# A nanobody against a YCII-related domain

## The starting interface

The starting design was a 122-residue nanobody set against helices and a neighbouring strand of its target, a YCII-related domain-containing protein from the pseudomallei group. All structures and binding effects described here were computed, not measured.

Target sequence: MYVIDIRYTAPLERIDDALERHRAYLQRHFDAGVFVACGPKVPRDGGVILAVRIERDRLDAILETDPFVTEGLVTYTVTEFKTTRVAPGVNLPALPS

Starting design: EVQLVESGGRLVRTGGSLRLSCAASGFTFSDYPMGWFRQAPGKEREVVAAISRSGSETWHADSVKGRFTISRDNAKNTVYLQMNSLKPEDTAVYYCAAMEVTRGGGFKWIYWGQGTQVTVSS

Co-folded model of the target and the binder:
Amino acid sequence: MYVIDIRYTAPLERIDDALERHRAYLQRHFDAGVFVACGPKVPRDGGVILAVRIERDRLDAILETDPFVTEGLVTYTVTEFKTTRVAPGVNLPALPS
Amino acid sequence: EVQLVESGGRLVRTGGSLRLSCAASGFTFSDYPMGWFRQAPGKEREVVAAISRSGSETWHADSVKGRFTISRDNAKNTVYLQMNSLKPEDTAVYYCAAMEVTRGGGFKWIYWGQGTQVTVSS
Repeated sequence: MYVIDIRYTAPLERIDDALERHRAYLQRHFDAGVFVACGPKVPRDGGVILAVRIERDRLDAILETDPFVTEGLVTYTVTEFKTTRVAPGVNLPALPS
Repeated sequence: EVQLVESGGRLVRTGGSLRLSCAASGFTFSDYPMGWFRQAPGKEREVVAAISRSGSETWHADSVKGRFTISRDNAKNTVYLQMNSLKPEDTAVYYCAAMEVTRGGGFKWIYWGQGTQVTVSS
């Protein structure tokens, strides 16, 4: 499972100008079942995406084509963790033991 | 020495087609996402298309979507821009660029070509 931490490196005006393009990008990967949650940080200086069911190389490819990335508006970090525990009723992929 | 060399820019009529090429050398081409940018006179440089390292993901600006197609051939160290249904507003200098992706999560367009002029006449 991956946590994508996005930091804005441009003024919010520039971020807001690209927001519709970014949301369309996000929707494609939600529809594919790869992104499972996302949202702006509080305070709003970036965002977070949770991603599943994907290899790291493939995740890197889809992140490299985010309009926020290609327009030079953000940096991001990717943290992989093993999902060793998932709360009952949460629909996330189980980690092989 | 890193080099990106664009070619294929020329004068074409409205509605015409053109294919730009960018030959890369001096770095491991398949490790870099690539992009095409353009700069019209008096305007800021803008990204028009981007492609992932493997070529599996692409993005196109709305102004060129459906008309321009980015592609790459990692065996030939080349990125392409197929430009169809050209309009006078596509007139610009076109640049190819390579993106560095750092372990710290930075994205920077760090290598740039010299540009190739595309002129679309009515």

Residues are numbered sequentially along each chain, not by an antibody scheme.

The binder's CDR2 lay along a helical surface. Its S52 rested on target A61, R53 formed a salt bridge and a backbone hydrogen bond with target E64, S56 and E57 engaged target R58, and W59 covered target T65 and P67. Nearby, binder P33 in CDR1 touched target E64, binder A50 met target T70, and framework V47 lay against target T70 and E71.

In CDR3, M99 and F107 contacted target V69, W109 held target T70, and G105 paired backbone to backbone with target Y76. Each variant was made from, and compared with, the baseline, meaning the best design so far.

## CDR2 and its neighbours on the helical surface

In the variant with E to M at position 57, predicted recognition of the target was poorer. Binder E57 had formed a salt bridge with target R58 while lying against A61, I62 and T65. The variant could not be placed reliably on the target. Methionine offered length but no charge, which suggested that packing alone could not replace the ion pair.

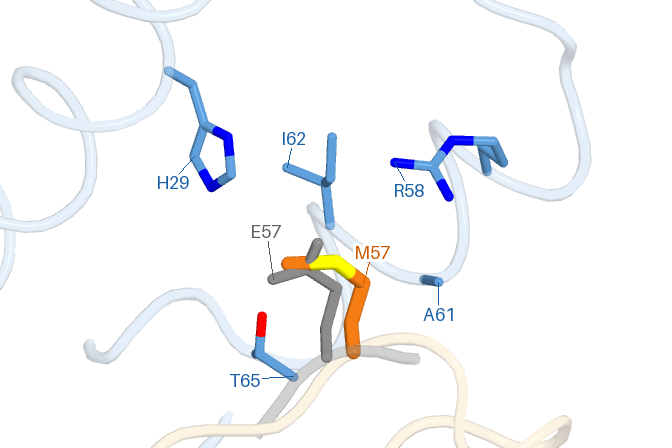
E to M at position 57 near target R58, A61, I62 and T65, with the old side chain gray, the new one orange and target residues blue. Throughout, dashed lines are the polar contacts of just the one model drawn; the text goes by what most predictions agree on, which may be fewer bonds.

For the variant with P to E at position 33, S to V at position 52 and W to L at position 109, the interface was predicted to bind far worse. The original residues had touched target E64, A61 and T70, respectively, and no dependable model showed their replacements. A glutamate beside target E64 might have been repelled, but its effect could not be separated from the others.

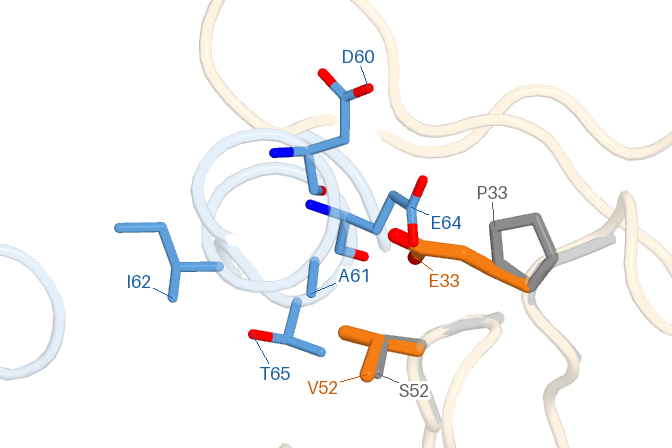
S to V at position 52 and P to E at position 33, overlaid on the baseline pose near target A61 and E64.

As a result of S to H at position 52, W to M at position 59 and W to L at position 109, much predicted affinity was lost. Both tryptophans had supplied broad packing surfaces, and binder W109 had also hydrogen-bonded to the backbone of target T70, which a leucine side chain cannot do. The new arrangement was uncertain, so lost packing and crowding by histidine both remained possible causes.

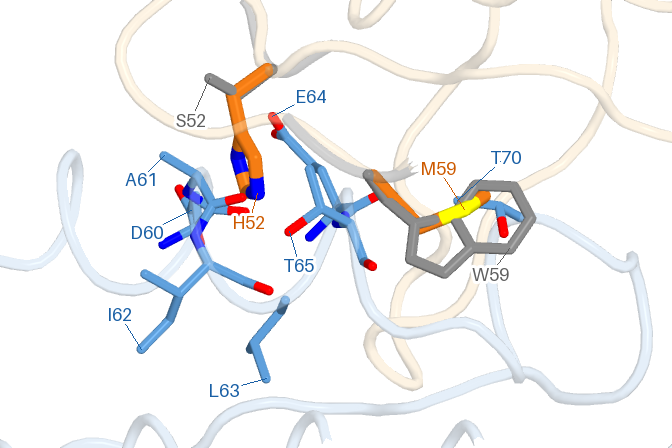
W to M at position 59 and S to H at position 52, overlaid on the baseline pose near target A61, T65 and T70.

Combining S to K at position 52, G to R at position 104 and F to W at position 107 yielded a binder expected to grip far less firmly than the baseline. Binder G104 had only grazed target Y76 and T77, while F107 had rested on target V69 and Y76. Every mutation added bulk, so a poor fit was plausible, though no trustworthy complex emerged to show it.

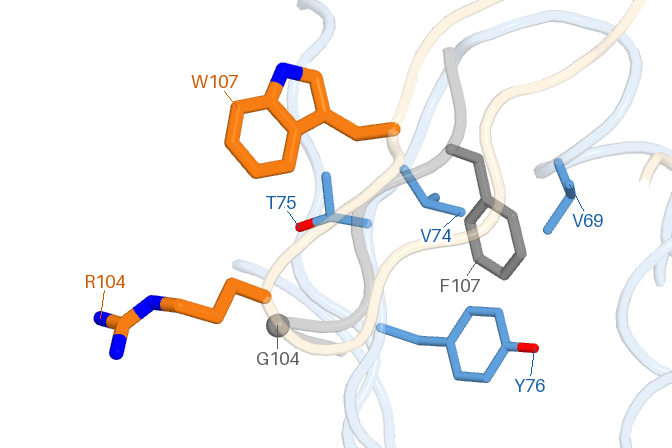
F to W at position 107 and G to R at position 104, overlaid on the baseline pose near target V69, V74, T75 and Y76.

In the variant with S to T at position 52 alone, computed recognition was far poorer. Serine had sat against target A61, whereas the threonine variant had no well-defined placement. Threonine kept the hydroxyl and added only a methyl branch near the backbone, so the likeliest reading was that this site had very little spare room.

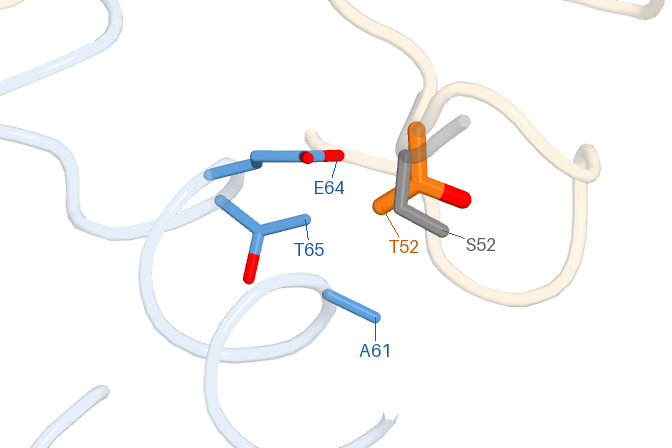
S to T at position 52, with target A61, E64 and T65.

For the variant with R to D at position 53, E to L at position 57 and W to Q at position 109, modelled binding was far worse. The mutations removed the charges that had paired with target E64 and R58, along with the ring on target T70. Aspartate might also have repelled target E64, although the new contacts could not be established.

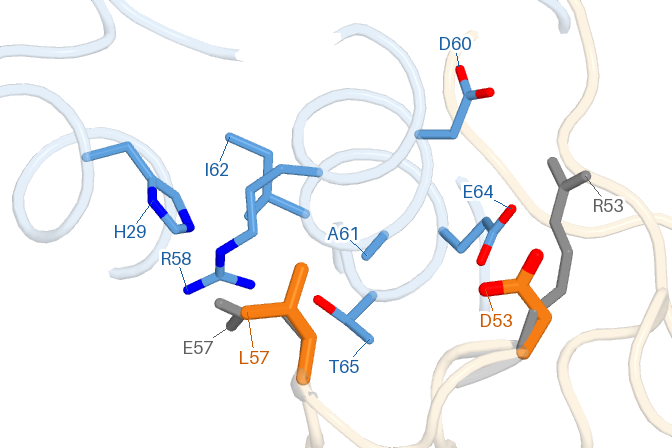
E to L at position 57 and R to D at position 53, overlaid on the baseline pose near target R58, A61 and E64.

With A to R at position 50, W to I at position 59 and G to V at position 104, predicted affinity fell steeply. Binder A50 had met target T70 with just a methyl group, and W59 had spread across target T65 and P67. Arginine may have been too large and isoleucine too small, but the structure was too uncertain to tell.

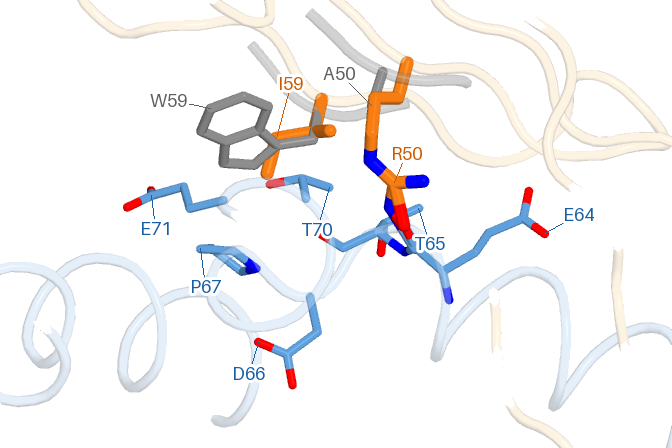
W to I at position 59 and A to R at position 50, with target T65, P67, T70 and E71.

Mutating S to V at position 56 yielded a binder predicted to grip about as firmly as the baseline. Serine's hydrogen bond to target R58 gave way to glancing contact with R58 and A61, and binder R53 lost its packing against target E64. The hydrogen bond apparently contributed little, as is common where water can substitute. The mutation was not kept.

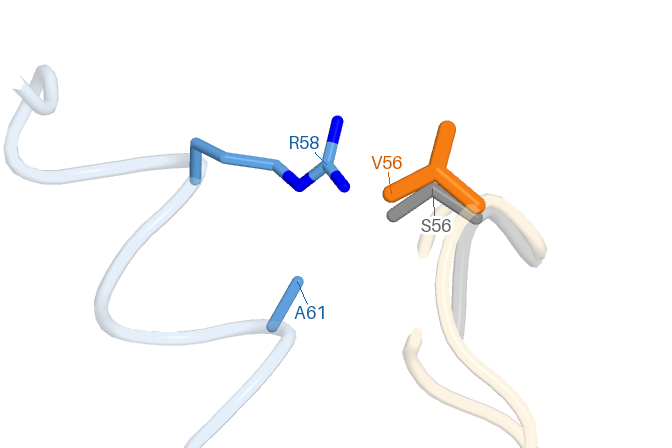
S to V at position 56, with target R58 and A61.

In the variant with A to H at position 50, S to R at position 56 and G to S at position 106, predicted recognition was far poorer. No reliable binding geometry emerged. Histidine could have crowded target T70, and arginine could have repelled target R58. Binder G106 had only brushed target T75 and Y76, though glycine can matter for loop shape as well.

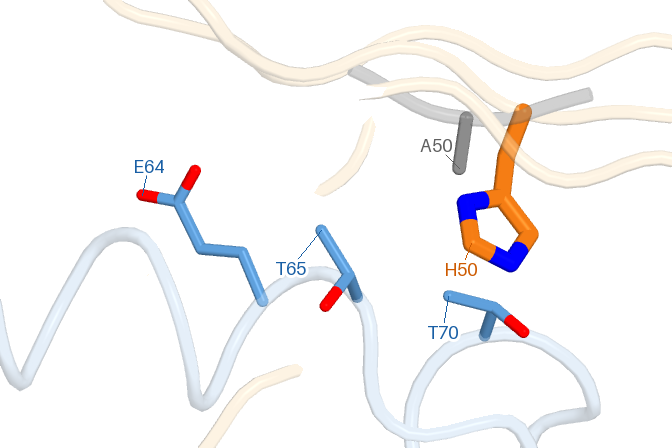
A to H at position 50, with target E64, T65 and T70.

For the variant with P to H at position 33, T to L at position 58 and W to L at position 109, the interface was computed to bind far worse. Binder T58 had scarcely reached target T65, so disturbed packing at target E64 or T70 seemed likelier, though the complex was unresolved. Leucine at position 109 had again accompanied a large loss, but it was never tested alone.

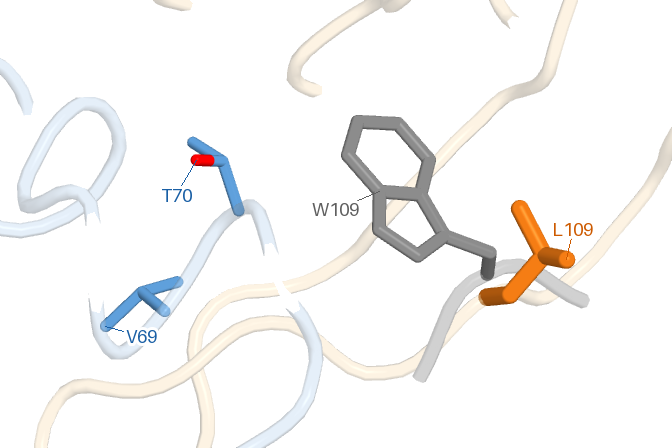
W to L at position 109, overlaid on the baseline pose near target V69 and T70.

As a result of R to H at position 53, predicted affinity was gained. Histidine gave up the salt bridge to target E64 but kept the packing and backbone hydrogen bond there. It also hydrogen-bonded to target D57 and E64 and rested on A61, while binder S52 gained contact with target E64. A compact polar ring spanning these acidic residues apparently suited the helix better than a long, charged chain. This variant became the baseline.

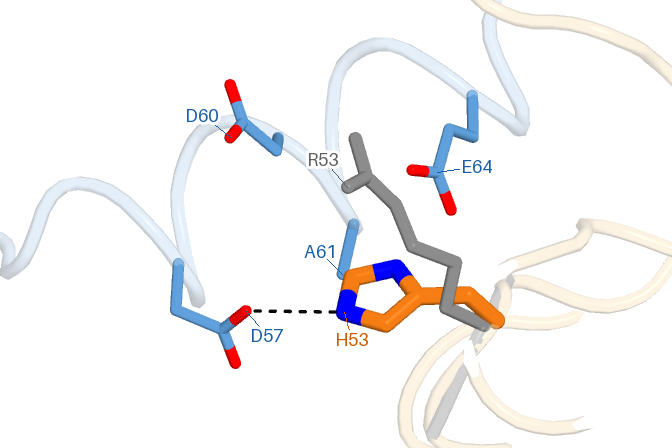
R to H at position 53, with target D57, D60, A61 and E64.

Combining E to F at position 57, T to S at position 58 and F to M at position 107 yielded a binder expected to grip far less firmly than the new baseline. It lacked the acid facing target R58 and the ring against target V69 and Y76, and its position on the target was unclear. The result fitted a need for charge at position 57 without isolating it.

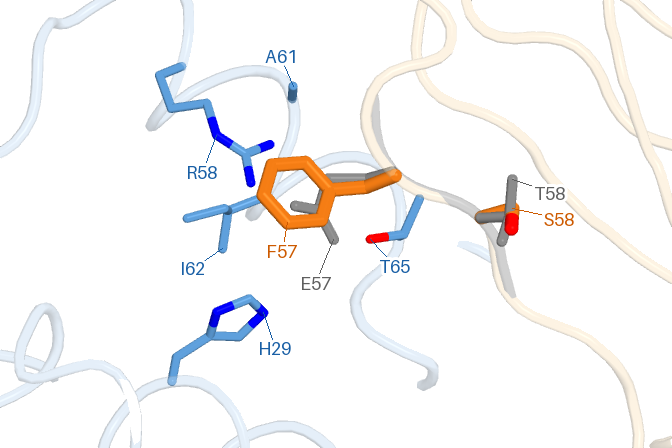
E to F at position 57 and T to S at position 58, overlaid on the baseline pose near target R58, I62 and T65.

In the variant with H to R at position 53, S to D at position 56 and G to S at position 106, modelled recognition was far poorer. Undoing the histidine that had linked target D57 and E64 probably explained part of the loss. Aspartate near target R58 looked complementary, but without a credible structure, neither its role nor that of the new serine could be judged.

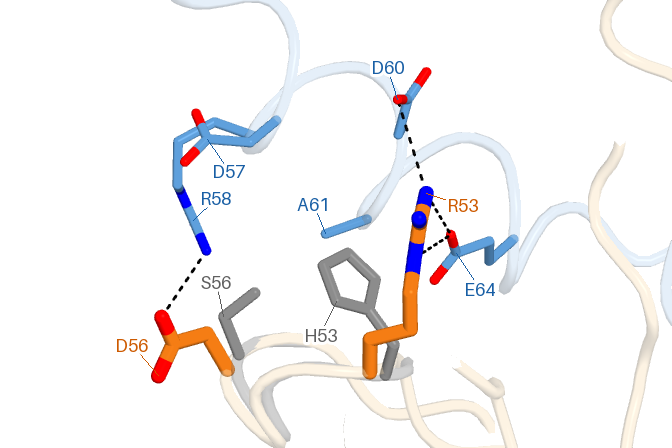
H to R at position 53 and S to D at position 56, with target D57, R58 and E64.

## CDR3 at the strand, CDR2 at the helix

For the variant with S to A at position 52, G to E at position 105 and F to G at position 107, the interface was predicted to bind far better. Binder E105 formed a salt bridge with target R7, hydrogen-bonded to T75 and lay against T75 and T77. The backbone bond to target Y76 now came from binder G106, and G107 only skimmed the surface that phenylalanine had covered.

Binder A52 stayed on target A61. Relative to the baseline, binder V47 gained contact with target E71, H53 with target D60, and W59 with target T65, though it left P67. Removing the phenyl ring may have let CDR3 settle where glutamate could reach its partners, but no single mutation could be credited. All three were carried into the new baseline.

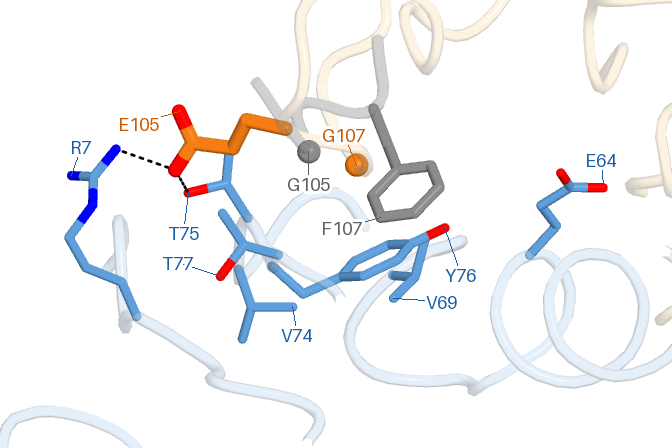
G to E at position 105 and F to G at position 107, with target R7, V69, T75, Y76 and T77.

As a result of E to Y at position 57, much computed affinity was lost. Glutamate had still paired with target R58, and the tyrosine variant found no convincing placement. As with methionine, the missing charge was a likely cause, perhaps compounded by a rigid ring crowding the helix.

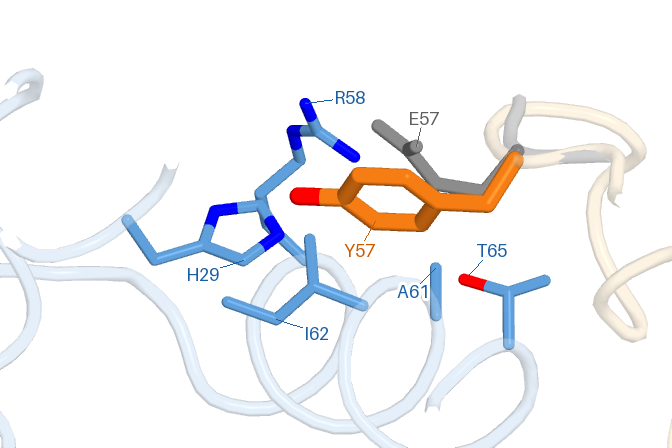
E to Y at position 57, overlaid on the baseline pose near target R58, A61, I62 and T65.

Mutating G to H at position 107 yielded a binder predicted to grip less firmly than the baseline. Histidine packed against target T75, and binder W59 regained target P67. However, binder E105 lost its salt bridge to target R7 and its hold on T75. The added ring seemed to displace a more valuable neighbour.

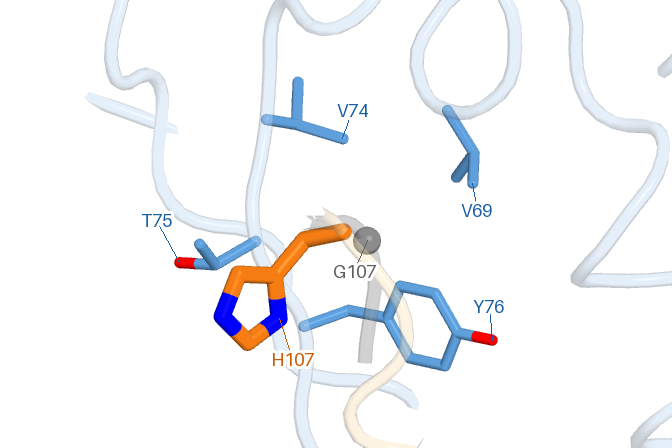
G to H at position 107, with target V69, V74, T75 and Y76.

In the variant with W to E at position 59, E to T at position 105 and G to Y at position 107, predicted recognition was poorer. Binder E59 formed a salt bridge with target R28 and touched T65 and P67, where tryptophan had covered T65, T70 and E71. Binder Y107 packed against target E64, V69 and Y76.

Against those additions, binder T105 lacked the link to target R7, G106 lost its backbone bond to target Y76, and H53 left target D60. Binder K65 and R103 also approached like charges at target R28 and R56, respectively. Together these costs appeared to outweigh the new contacts.

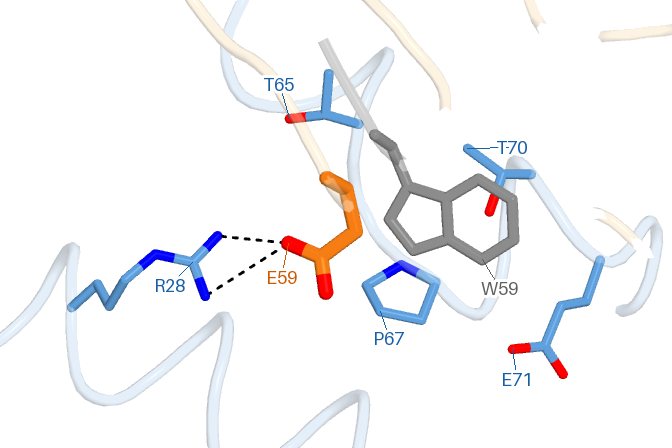
W to E at position 59, with target R28, T65, P67, T70 and E71.

For the variant with H to Y at position 53, modelled binding was far worse. Tyrosine kept the backbone hydrogen bond to target E64 and reached the backbone of target D57, but lost histidine's other hydrogen bonds and its packing. Binder E105 also let go of target T75. Histidine's size and ring nitrogens therefore seemed to matter more than aromatic character.

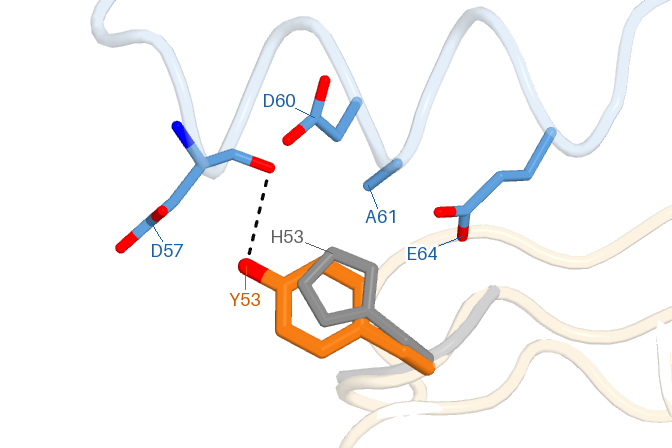
H to Y at position 53, with target D57, D60, A61 and E64.

## The whole interface

The best design combined S to A at position 52, R to H at position 53, G to E at position 105 and F to G at position 107. It was predicted to bind far better than the start, and its interface was modelled with confidence.

Final design: EVQLVESGGRLVRTGGSLRLSCAASGFTFSDYPMGWFRQAPGKEREVVAAIAHSGSETWHADSVKGRFTISRDNAKNTVYLQMNSLKPEDTAVYYCAAMEVTRGEGGKWIYWGQGTQVTVSS

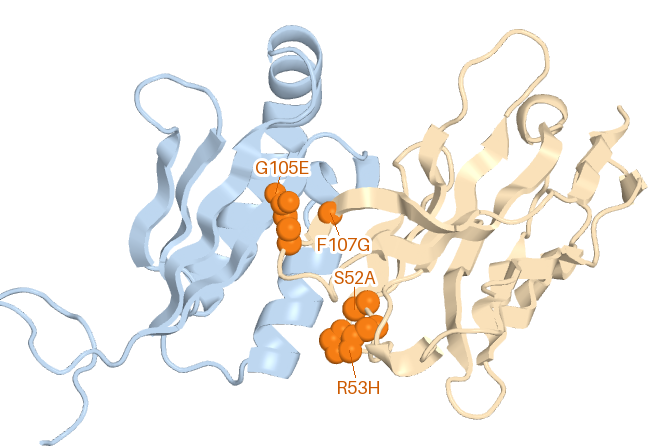
The final complex, with the target pale blue, the binder pale orange and side chains that differ from the start as orange spheres.

On the helical surface, the predictions favored histidine at binder position 53, spanning target D57 and E64, and glutamate at binder position 57, facing target R58. They also favored a small, unbranched residue at position 52, while position 56 tolerated valine. Binder P33, A50, W59 and W109 were retained, on weaker evidence because they were changed only in combinations. Binder V47 and M99 supplied packing but went untested.

At the strand, the predictions favored glutamate at binder position 105, reaching target R7 and T75, together with glycine at position 107 and a backbone bond from G106 to target Y76. They argued against bulk at position 52, tyrosine at 53, hydrophobic or aromatic replacements at 57, and added packing at 107 that cost the neighbouring glutamate its contacts.